Nanobody mutations against ribosomal protein uL14

An arginine on a loop, flanked by a glycine and a leucine, marks this site on the eukaryotic large ribosomal subunit protein uL14. The site combines largely hydrophobic strand residues with loops rich in lysine.

Target sequence: MKRGRAGKMCKLRMAMGLNVCSLMNCADNSGAKNLYIIAVIGIGGRLNKLPKASPGDMVLCSVKKGKPELRKKVLKGVVVRQKKAWRRREGVFVYFEDNAGVIVNDKGEMKGSAIQGPVAKECAELWPKIASCAPAIC

Starting nanobody: EVQLVESGGGLVQAGESLRLSCAASGSISDALYLGWYRQPPGKQREGVAAIIQNGEKLYAESVKGRFAISKANAKNTVYLQMNSLRPEDTAVYYCKVITPDNEYWGQGTQVTVSS

The predicted pose of the binder on its target:
Amino acid sequence: MKRGRAGKMCKLRMAMGLNVCSLMNCADNSGAKNLYIIAVIGIGGRLNKLPKASPGDMVLCSVKKGKPELRKKVLKGVVVRQKKAWRRREGVFVYFEDNAGVIVNDKGEMKGSAIQGPVAKECAELWPKIASCAPAIC
Amino acid sequence: EVQLVESGGGLVQAGESLRLSCAASGSISDALYLGWYRQPPGKQREGVAAIIQNGEKLYAESVKGRFAISKANAKNTVYLQMNSLRPEDTAVYYCKVITPDNEYWGQGTQVTVSS
């Protein structure tokens, strides 16, 4: 993975398993149960042209189930798992049992303090603050 | 139930400006997302500009500095000011609104930029 200056990412191409206007689980302990994906955004705050996301992508989202103070507002999240299989360089296909993300601020710092379940390696490589909260990186 | 109607498209020469409007049939003051997509001829629909709930404006790289998105809540209208138009901006432009409960698309307005 190519490491960018000042935390900028170089994400490798992979199959994108999450669409805009779909739900994913919230894997953190912030009080959100799910996240509704509104848009996929770049690290510099640019709109992505494609309305699809994969682990390591930052999204705009809202909470449909969870604590009232989290609902009815736009939050930023990072995808940590997807159901859709994707191929890694070693020729192995990887997939998770669910689609999941965590809530972050603009700097990639989590709102919660812990993640339930594994975080995809592609996400952990791009987001050190998320990786530090993961019980496993797969 | 909200309906969205785009207007302001047309034929213009390169370097000129257009202002698109998207009139909503109901209140957009609670919208989480107000934005514009476009579909160039023979290509897939792509994001252009958006205003999110906190007032932050987001732009695709290809239009940043030339296009400006705005809204008028009292008129339930979203605008896209398109300056310094180029032939590659030729597309059908669609308005999209996401509220806490629903999402809505407009029917689109054609913008054609001749060289």
């Amino acid at each position: 993975m190519k490491r960018g200056r000042a935390g900028k990412m170089c994400k490798l191409r992979m199959a994108m398993g999450l669409n805009v206007c779909s739900l994913m689980n919230c894997a953190d302990n912030s009080g959100a149960k799910n996240l509704y994906i509104i848009a996929v955004i770049g690290i510099g705050g640019r709109l992505n042209k494609l309305p699809k996301a994969s682990p390591g992508d930052m999204v705009l989202c809202s909470v449909k189930k969870g604590k009232p103070e989290l609902r009815k507002k736009v939050l930023k999240g990072v995808v940590v798992r997807q159901k859709k299989a994707w191929r890694r360089r070693e020729g192995v296909f990887v997939y998770f049992e669910d689609n999941a993300g965590v809530i972050v601020n603009d700097k990639g710092e989590m709102k919660g303090s812990a993640i339930q379940g594994p975080v995809a390696k592609e996400c952990a490589e791009l987001w050190p603050k998320i990786a530090s909260c993961a019980p496993a990186i797969c | 139930e909200v309906q969205l109607v785009e207007s302001g498209g047309g034929l213009v020469q390169a370097g000129e400006s257009l202002r698109l409007s998207c009139a909503a049939s109901g209140s957009i003051s609670d919208a989480l997302y107000l934005g514009w997509y476009r579909q160039p001829p023979g290509k897939q629909r792509e994001g252009v500009a958006a205003i999110i709930q906190n007032g932050e404006k987001l732009y695709a790289e290809s239009v940043k500095g030339r296009f400006a998105i705005s809204k008028a809540n009292a008129k339930n209208t979203v605008y896209l000011q398109m300056n310094s138009l180029r032939p590659e901006d030729t597309a059908v432009y669609y308005c999209k609104v996401i509220t806490p409960d629903n999402e809505y698309w407009g029917q689109g307005t054609q913008v054609t930029v001749s060289s």

Every structure and binding outcome here is computed, and none is measured. Numbering is sequential along each chain and follows no antibody scheme.

At the start, binder L32, Y33 and I98 gather on target I38. In CDR2, binder Q53 hydrogen bonds to the backbone of target K72 and V74, while binder Y59 pairs backbone to backbone with target L47. Framework residues E46 and E61 form salt bridges with target K49 and R46, respectively.

Design 1 makes L58F in CDR2, where the leucine rests on target loop residues G45 and L47. The mutation is predicted to strengthen binding and is carried forward in the running best. The phenylalanine keeps target L47 and reaches I41, L60 and K76. Its broad ring probably covers hydrophobic surface between loop and strands that the leucine misses.

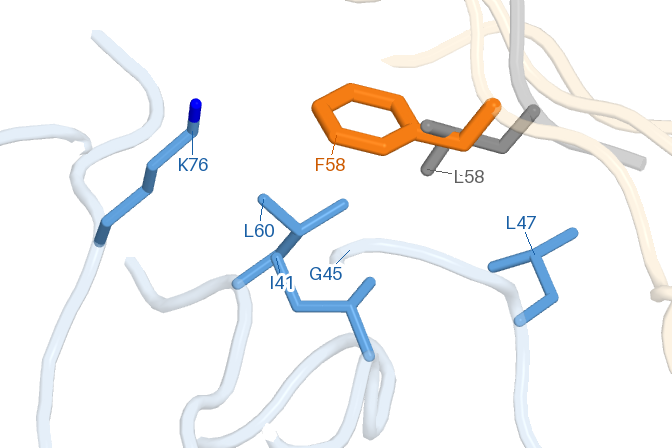
L58F among target I41, G45, L47, L60 and K76, with the old side chain in gray, the new one in orange and target residues in blue. The close-ups each come from a single predicted structure, whose polar contacts are dashed; a bond that most other predictions lack is treated as absent in the text.

Design 2 is F58L/Y59S. Binder F58 lies against target I41, L47, L60 and K76, and Y59 makes the backbone bond to target L47. The pair is predicted to weaken binding. L58 touches only target L47, S59 merely grazes that residue, and a salt bridge from binder E56 to target K76 disappears. Undoing the previous gain may be explanation enough, so the serine's share is unclear.

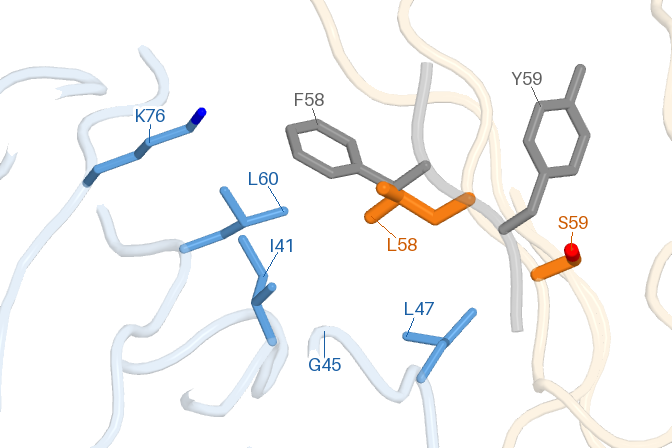
F58L/Y59S with target I41, G45, L47, L60 and K76.

Design 3, Y33F/F58H, changes the CDR1 tyrosine on target I38 and the ring on target I41, L47, L60 and K76. Predicted binding weakens. F33 still meets target I38, whereas H58 sits on target I41 and G45 and hydrogen bonds to the glycine's backbone. A polar ring leaving the strands is the likely cost, though neither mutation is tested alone.

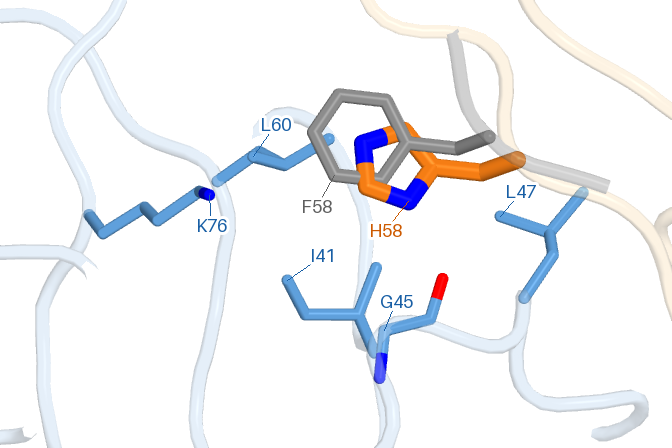
F58H with target I41, G45, L47, L60 and K76.

Design 4 carries Q53Y/Y59I. The glutamine touches target K73 and V74 and bonds to the V74 backbone, while the tyrosine pairs with target L47. Binding is predicted to weaken greatly. The model cannot place the nanobody reliably, so there are no contacts to show which mutation is responsible.

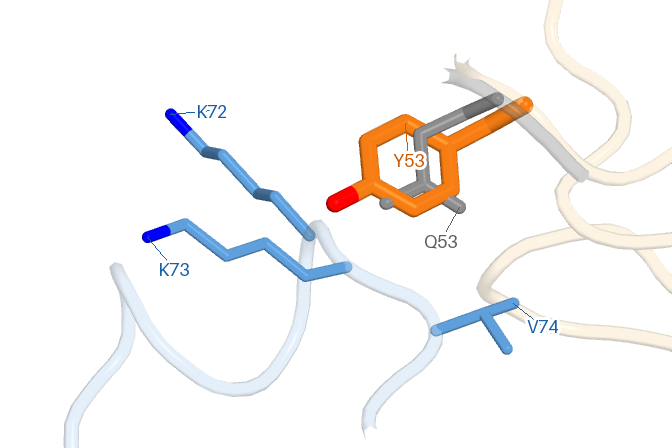
Q53Y with target K72, K73 and V74.

In design 5, E56G/Y59N, the original glutamate forms a salt bridge with target K76 near the like charge of target D106, and the tyrosine bonds to target L47. The changes are predicted to weaken binding. N59 preserves the backbone bond, but G56 has no lasting contact, and binder F58 loses target K76. Losing hold of that lysine is a plausible cause, although the asparagine may contribute.

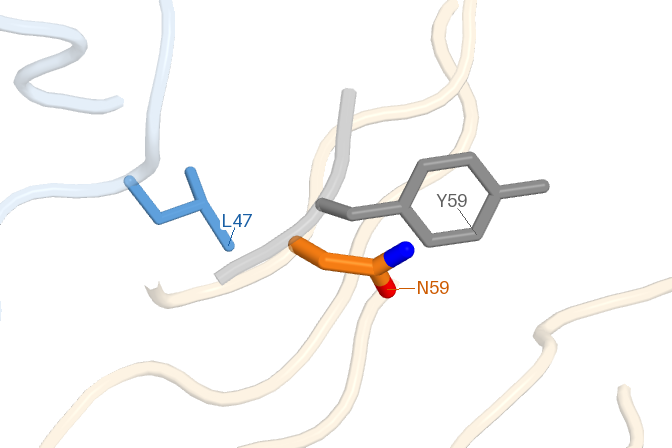
Y59N with target L47.

Design 6 makes I28L at a CDR1 position with no stable target contact. Predicted binding is essentially unchanged, and the mutation is not kept. The leucine also stays clear of the target, which probably explains the indifference. A new contact between binder Y33 and target L60 brings no evident benefit.

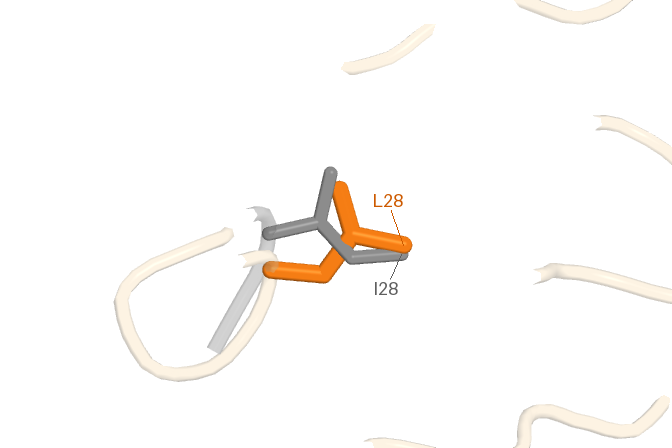
I28L, with no target residue near enough to draw.

Design 7 is Y33F/P100E. In the running best, Y33 leans on target I38, and the CDR3 proline has no persistent contact. Together the mutations are predicted to strengthen binding, and the running best becomes Y33F/L58F/P100E. F33 touches target I38 and A39. E100 forms a salt bridge with target R71, lies against target K72 and makes a backbone hydrogen bond to target K64. Elsewhere, binder E46 regains its salt bridge to target K49 and binder Q53 its bond to target K72, while F58 leaves target L47. An acid should suit this basic loop, and a ring without a hydroxyl should suit the nonpolar strand, but the credit cannot be divided.

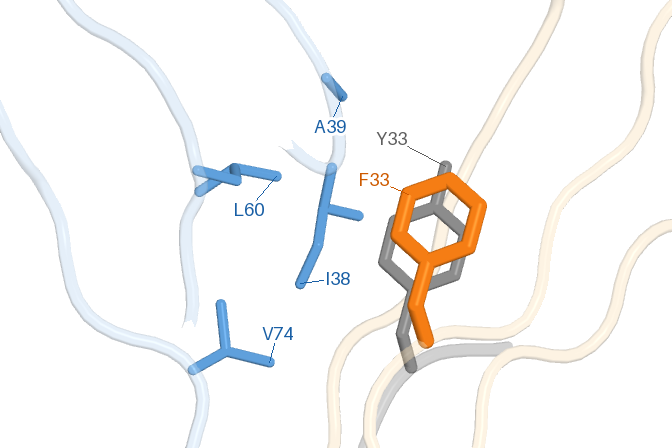
Y33F with target I38, A39, L60 and V74.

Design 8 makes F58W, replacing the ring that now sits on target I41, L60 and K76. This is predicted to weaken binding sharply. The tryptophan keeps those partners and adds target G45, while binder Q53 loses its bond to the target K72 backbone. The contacts hardly explain so large a loss, though the bulkier ring may shift CDR2.

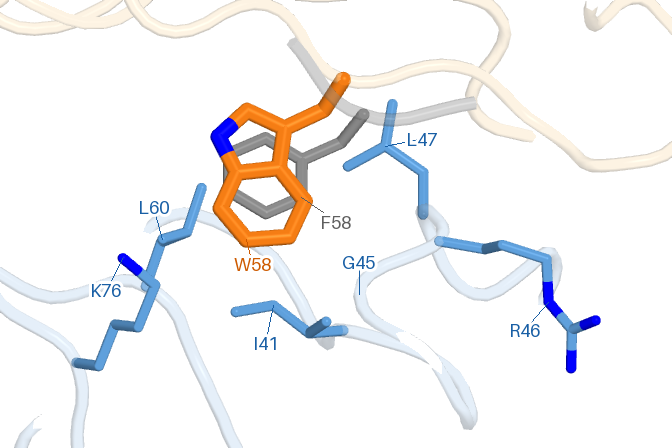
F58W with target I41, G45, R46, L47, L60 and K76.

Design 9, E56D/F58V, alters both the salt bridge to target K76 and the ring on target I41, L60 and K76. A large weakening of binding is predicted. D56 finds no steady partner, V58 reaches only target L47, and the bridge from binder E46 to target K49 is lost. Both new side chains may be too short to reach the strands.

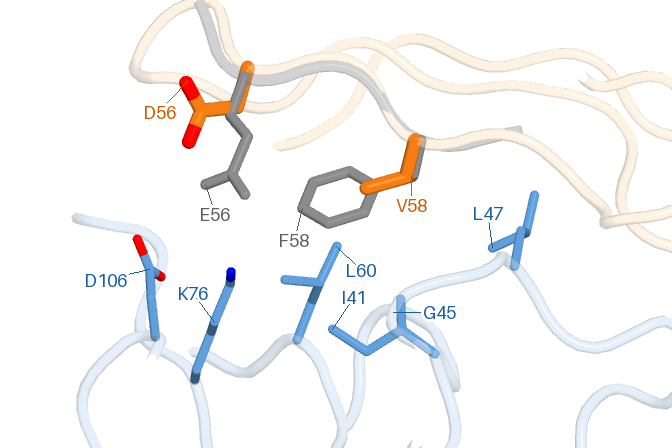
E56D/F58V with target I41, G45, L47, L60, K76 and D106.

Design 10 is F58R/E100Q. The phenylalanine covers target I41, L60 and K76, and the glutamate engages target K64, R71 and K72. The combination is predicted to weaken binding severely, and no dependable complex emerges. Adding a positive charge and removing a negative one is probably unfavorable against such a basic surface, but this rests on chemistry alone.

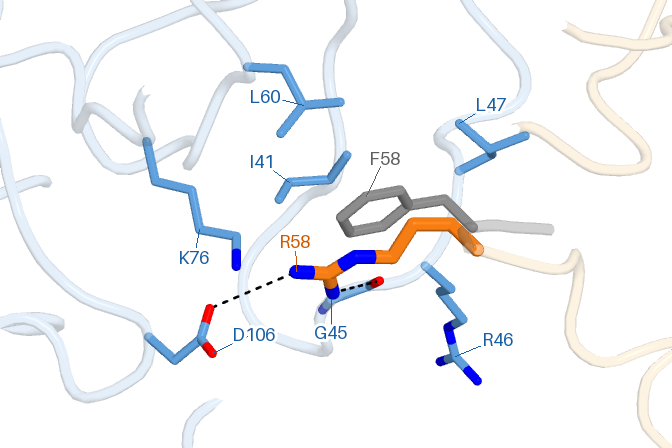
F58R with target I41, G45, R46, L47, L60, K76 and D106.

Design 11 makes I52L in CDR2, where the isoleucine touches target V74. Predicted binding weakens greatly. The leucine keeps target V74 and adds L60, but neighboring binder Q53 loses its hydrogen bonds to the backbone of target K72 and V74. Moving the side chain's branch point may disturb how this part of CDR2 sits, even though size and hydrophobicity are conserved.

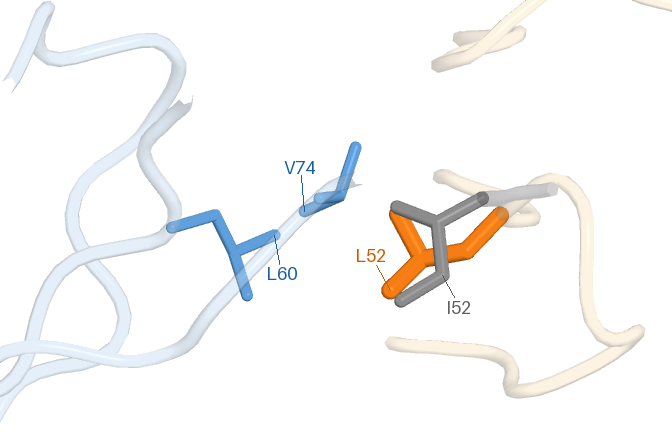
I52L with target L60 and V74.

Design 12, L32Y, replaces a CDR1 leucine lying along target K72, K73 and V74. Binding is predicted to stay about the same, and the running best stands. The tyrosine trades target K73 for I38 and S62. Binder G47 gains a backbone bond with target K49, while binder Q53 loses its bond to target K72. Gains and losses may roughly cancel.

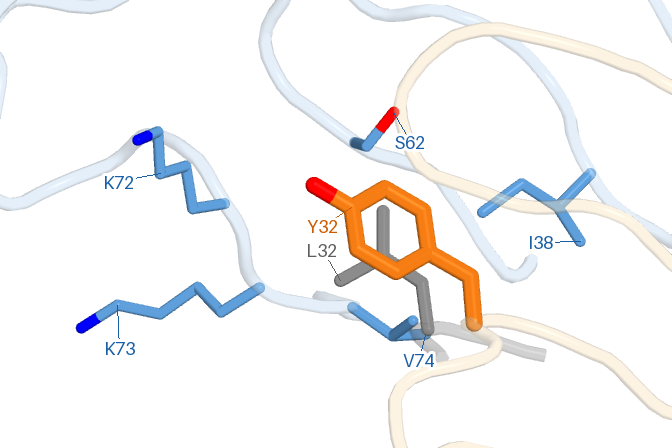
L32Y with target I38, S62, K72, K73 and V74.

In design 13, Q53S, the outgoing glutamine bonds to the backbone of target K72 and V74 and rests on K73. Little change in binding is predicted, and Q53 stays. The serine only brushes target K73 and V74, so the glutamine's bonds appear dispensable. Their loss with F58W or I52L is therefore more likely a sign of a shifted fit than the main cause of those results.

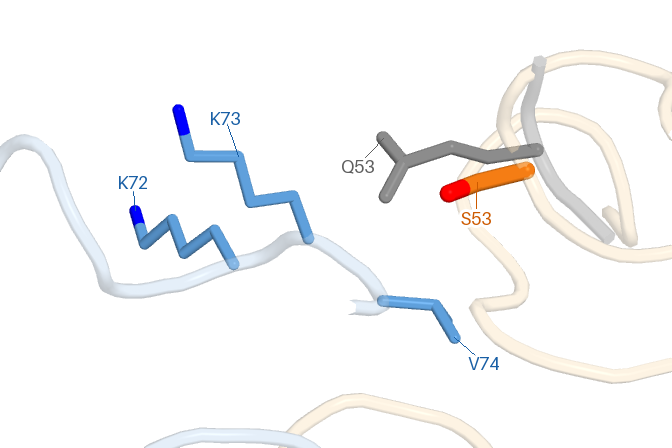
Q53S with target K72, K73 and V74.

Design 14 combines I52L/F58W, at the isoleucine on target V74 and the phenylalanine on target I41, L60 and K76. It is predicted to weaken binding by a wide margin. No trustworthy placement is available to inspect. Each mutation is very costly alone, and neither appears to compensate for the other.

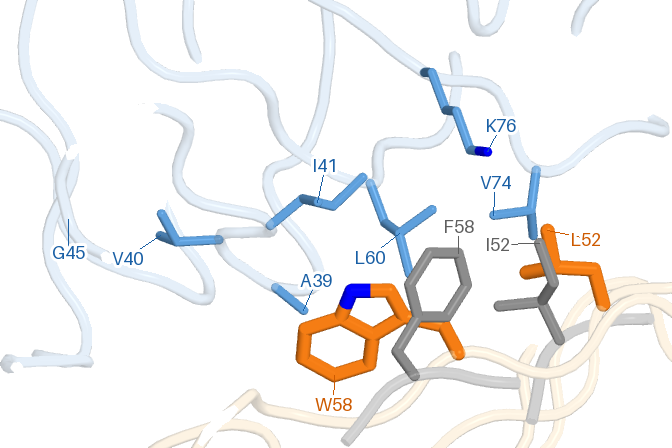
I52L/F58W with target A39, V40, I41, G45, L60, V74 and K76.

Design 15 is F58I/E100D, changing the ring on target I41, L60 and K76 and the glutamate that bridges to target R71. Modelled binding weakens steeply. I58 contacts target I41, R46, L47 and L60 but misses K76. D100 retains target K64 and K72 without the R71 salt bridge, and binder E46 loses its bridge to target K49. Either mutation could contribute.

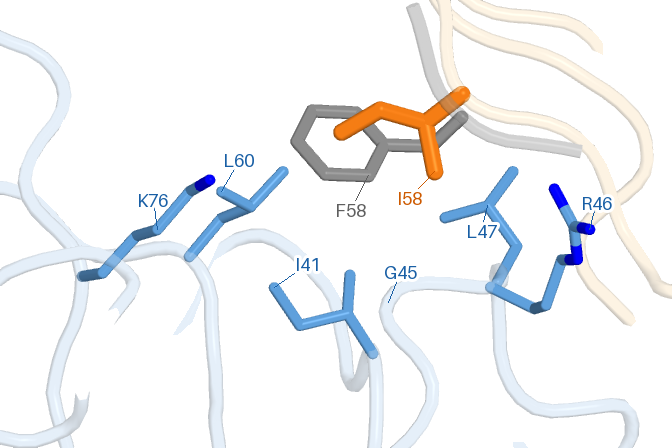
F58I with target I41, G45, R46, L47, L60 and K76.

Design 16 makes F58I alone, again replacing the ring on target I41, L60 and K76. It is predicted to weaken binding, though less than design 15. The isoleucine has the same partners as in that design, and the bridge to target K49 is again lost. A branched aliphatic group seems a poor substitute for the flat ring. The comparison also suggests that E100D has its own cost, probably because aspartate falls short of target R71.

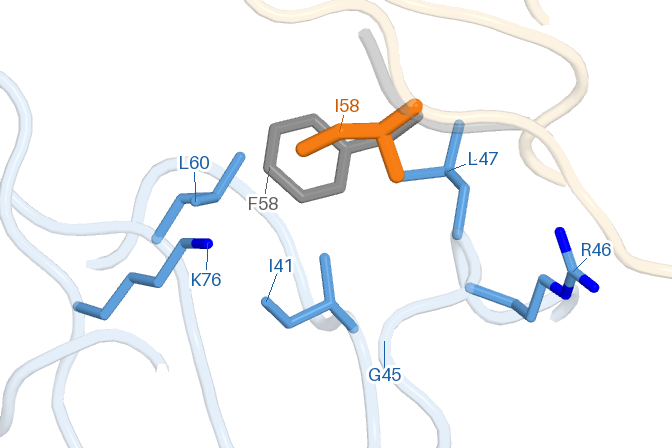
F58I alone, with target I41, G45, R46, L47, L60 and K76.

The best overall is design 7, Y33F/L58F/P100E, which is predicted to bind far more strongly than the starting nanobody and has a confidently modelled interface.

Final sequence: EVQLVESGGGLVQAGESLRLSCAASGSISDALFLGWYRQPPGKQREGVAAIIQNGEKFYAESVKGRFAISKANAKNTVYLQMNSLRPEDTAVYYCKVITEDNEYWGQGTQVTVSS

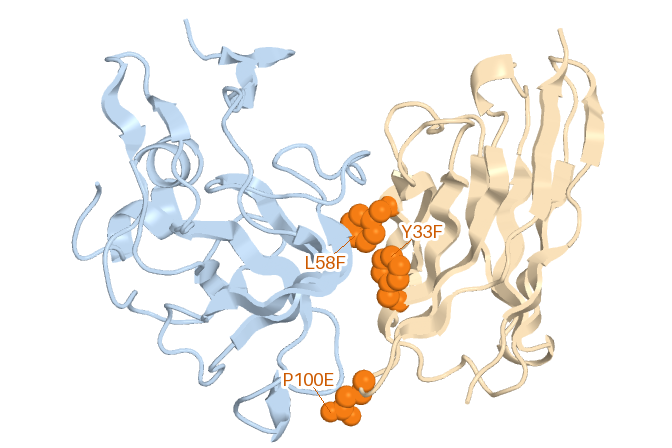
The whole final complex, with the target in pale blue, the binder in pale orange and side chains that differ from the start as orange spheres.

The predictions favor a closely fitted hydrophobic center with acidic residues around it. At binder position 58 they favor phenylalanine, against target I41, L60 and K76. Leucine, isoleucine and tryptophan each fare worse there, as do paired mutations that include histidine, valine or arginine. Position 52 favors isoleucine over leucine on target V74. Binder F33 and I98 cover target I38, although the benefit of F33 over tyrosine is not isolated, and the backbone of binder Y59 pairs with target L47.

Around that center, the favored design sets binder glutamates 46, 56, 61 and 100 against target K49, K76, R46 and R71, respectively. Binder positions 28, 32 and 53 tolerate leucine, tyrosine and serine, in that order, without gain. The predictions argue against changing the size or shape of the side chains at 52 and 58, and, on the evidence of paired mutations, against shortening or neutralizing the glutamates at 56 and 100.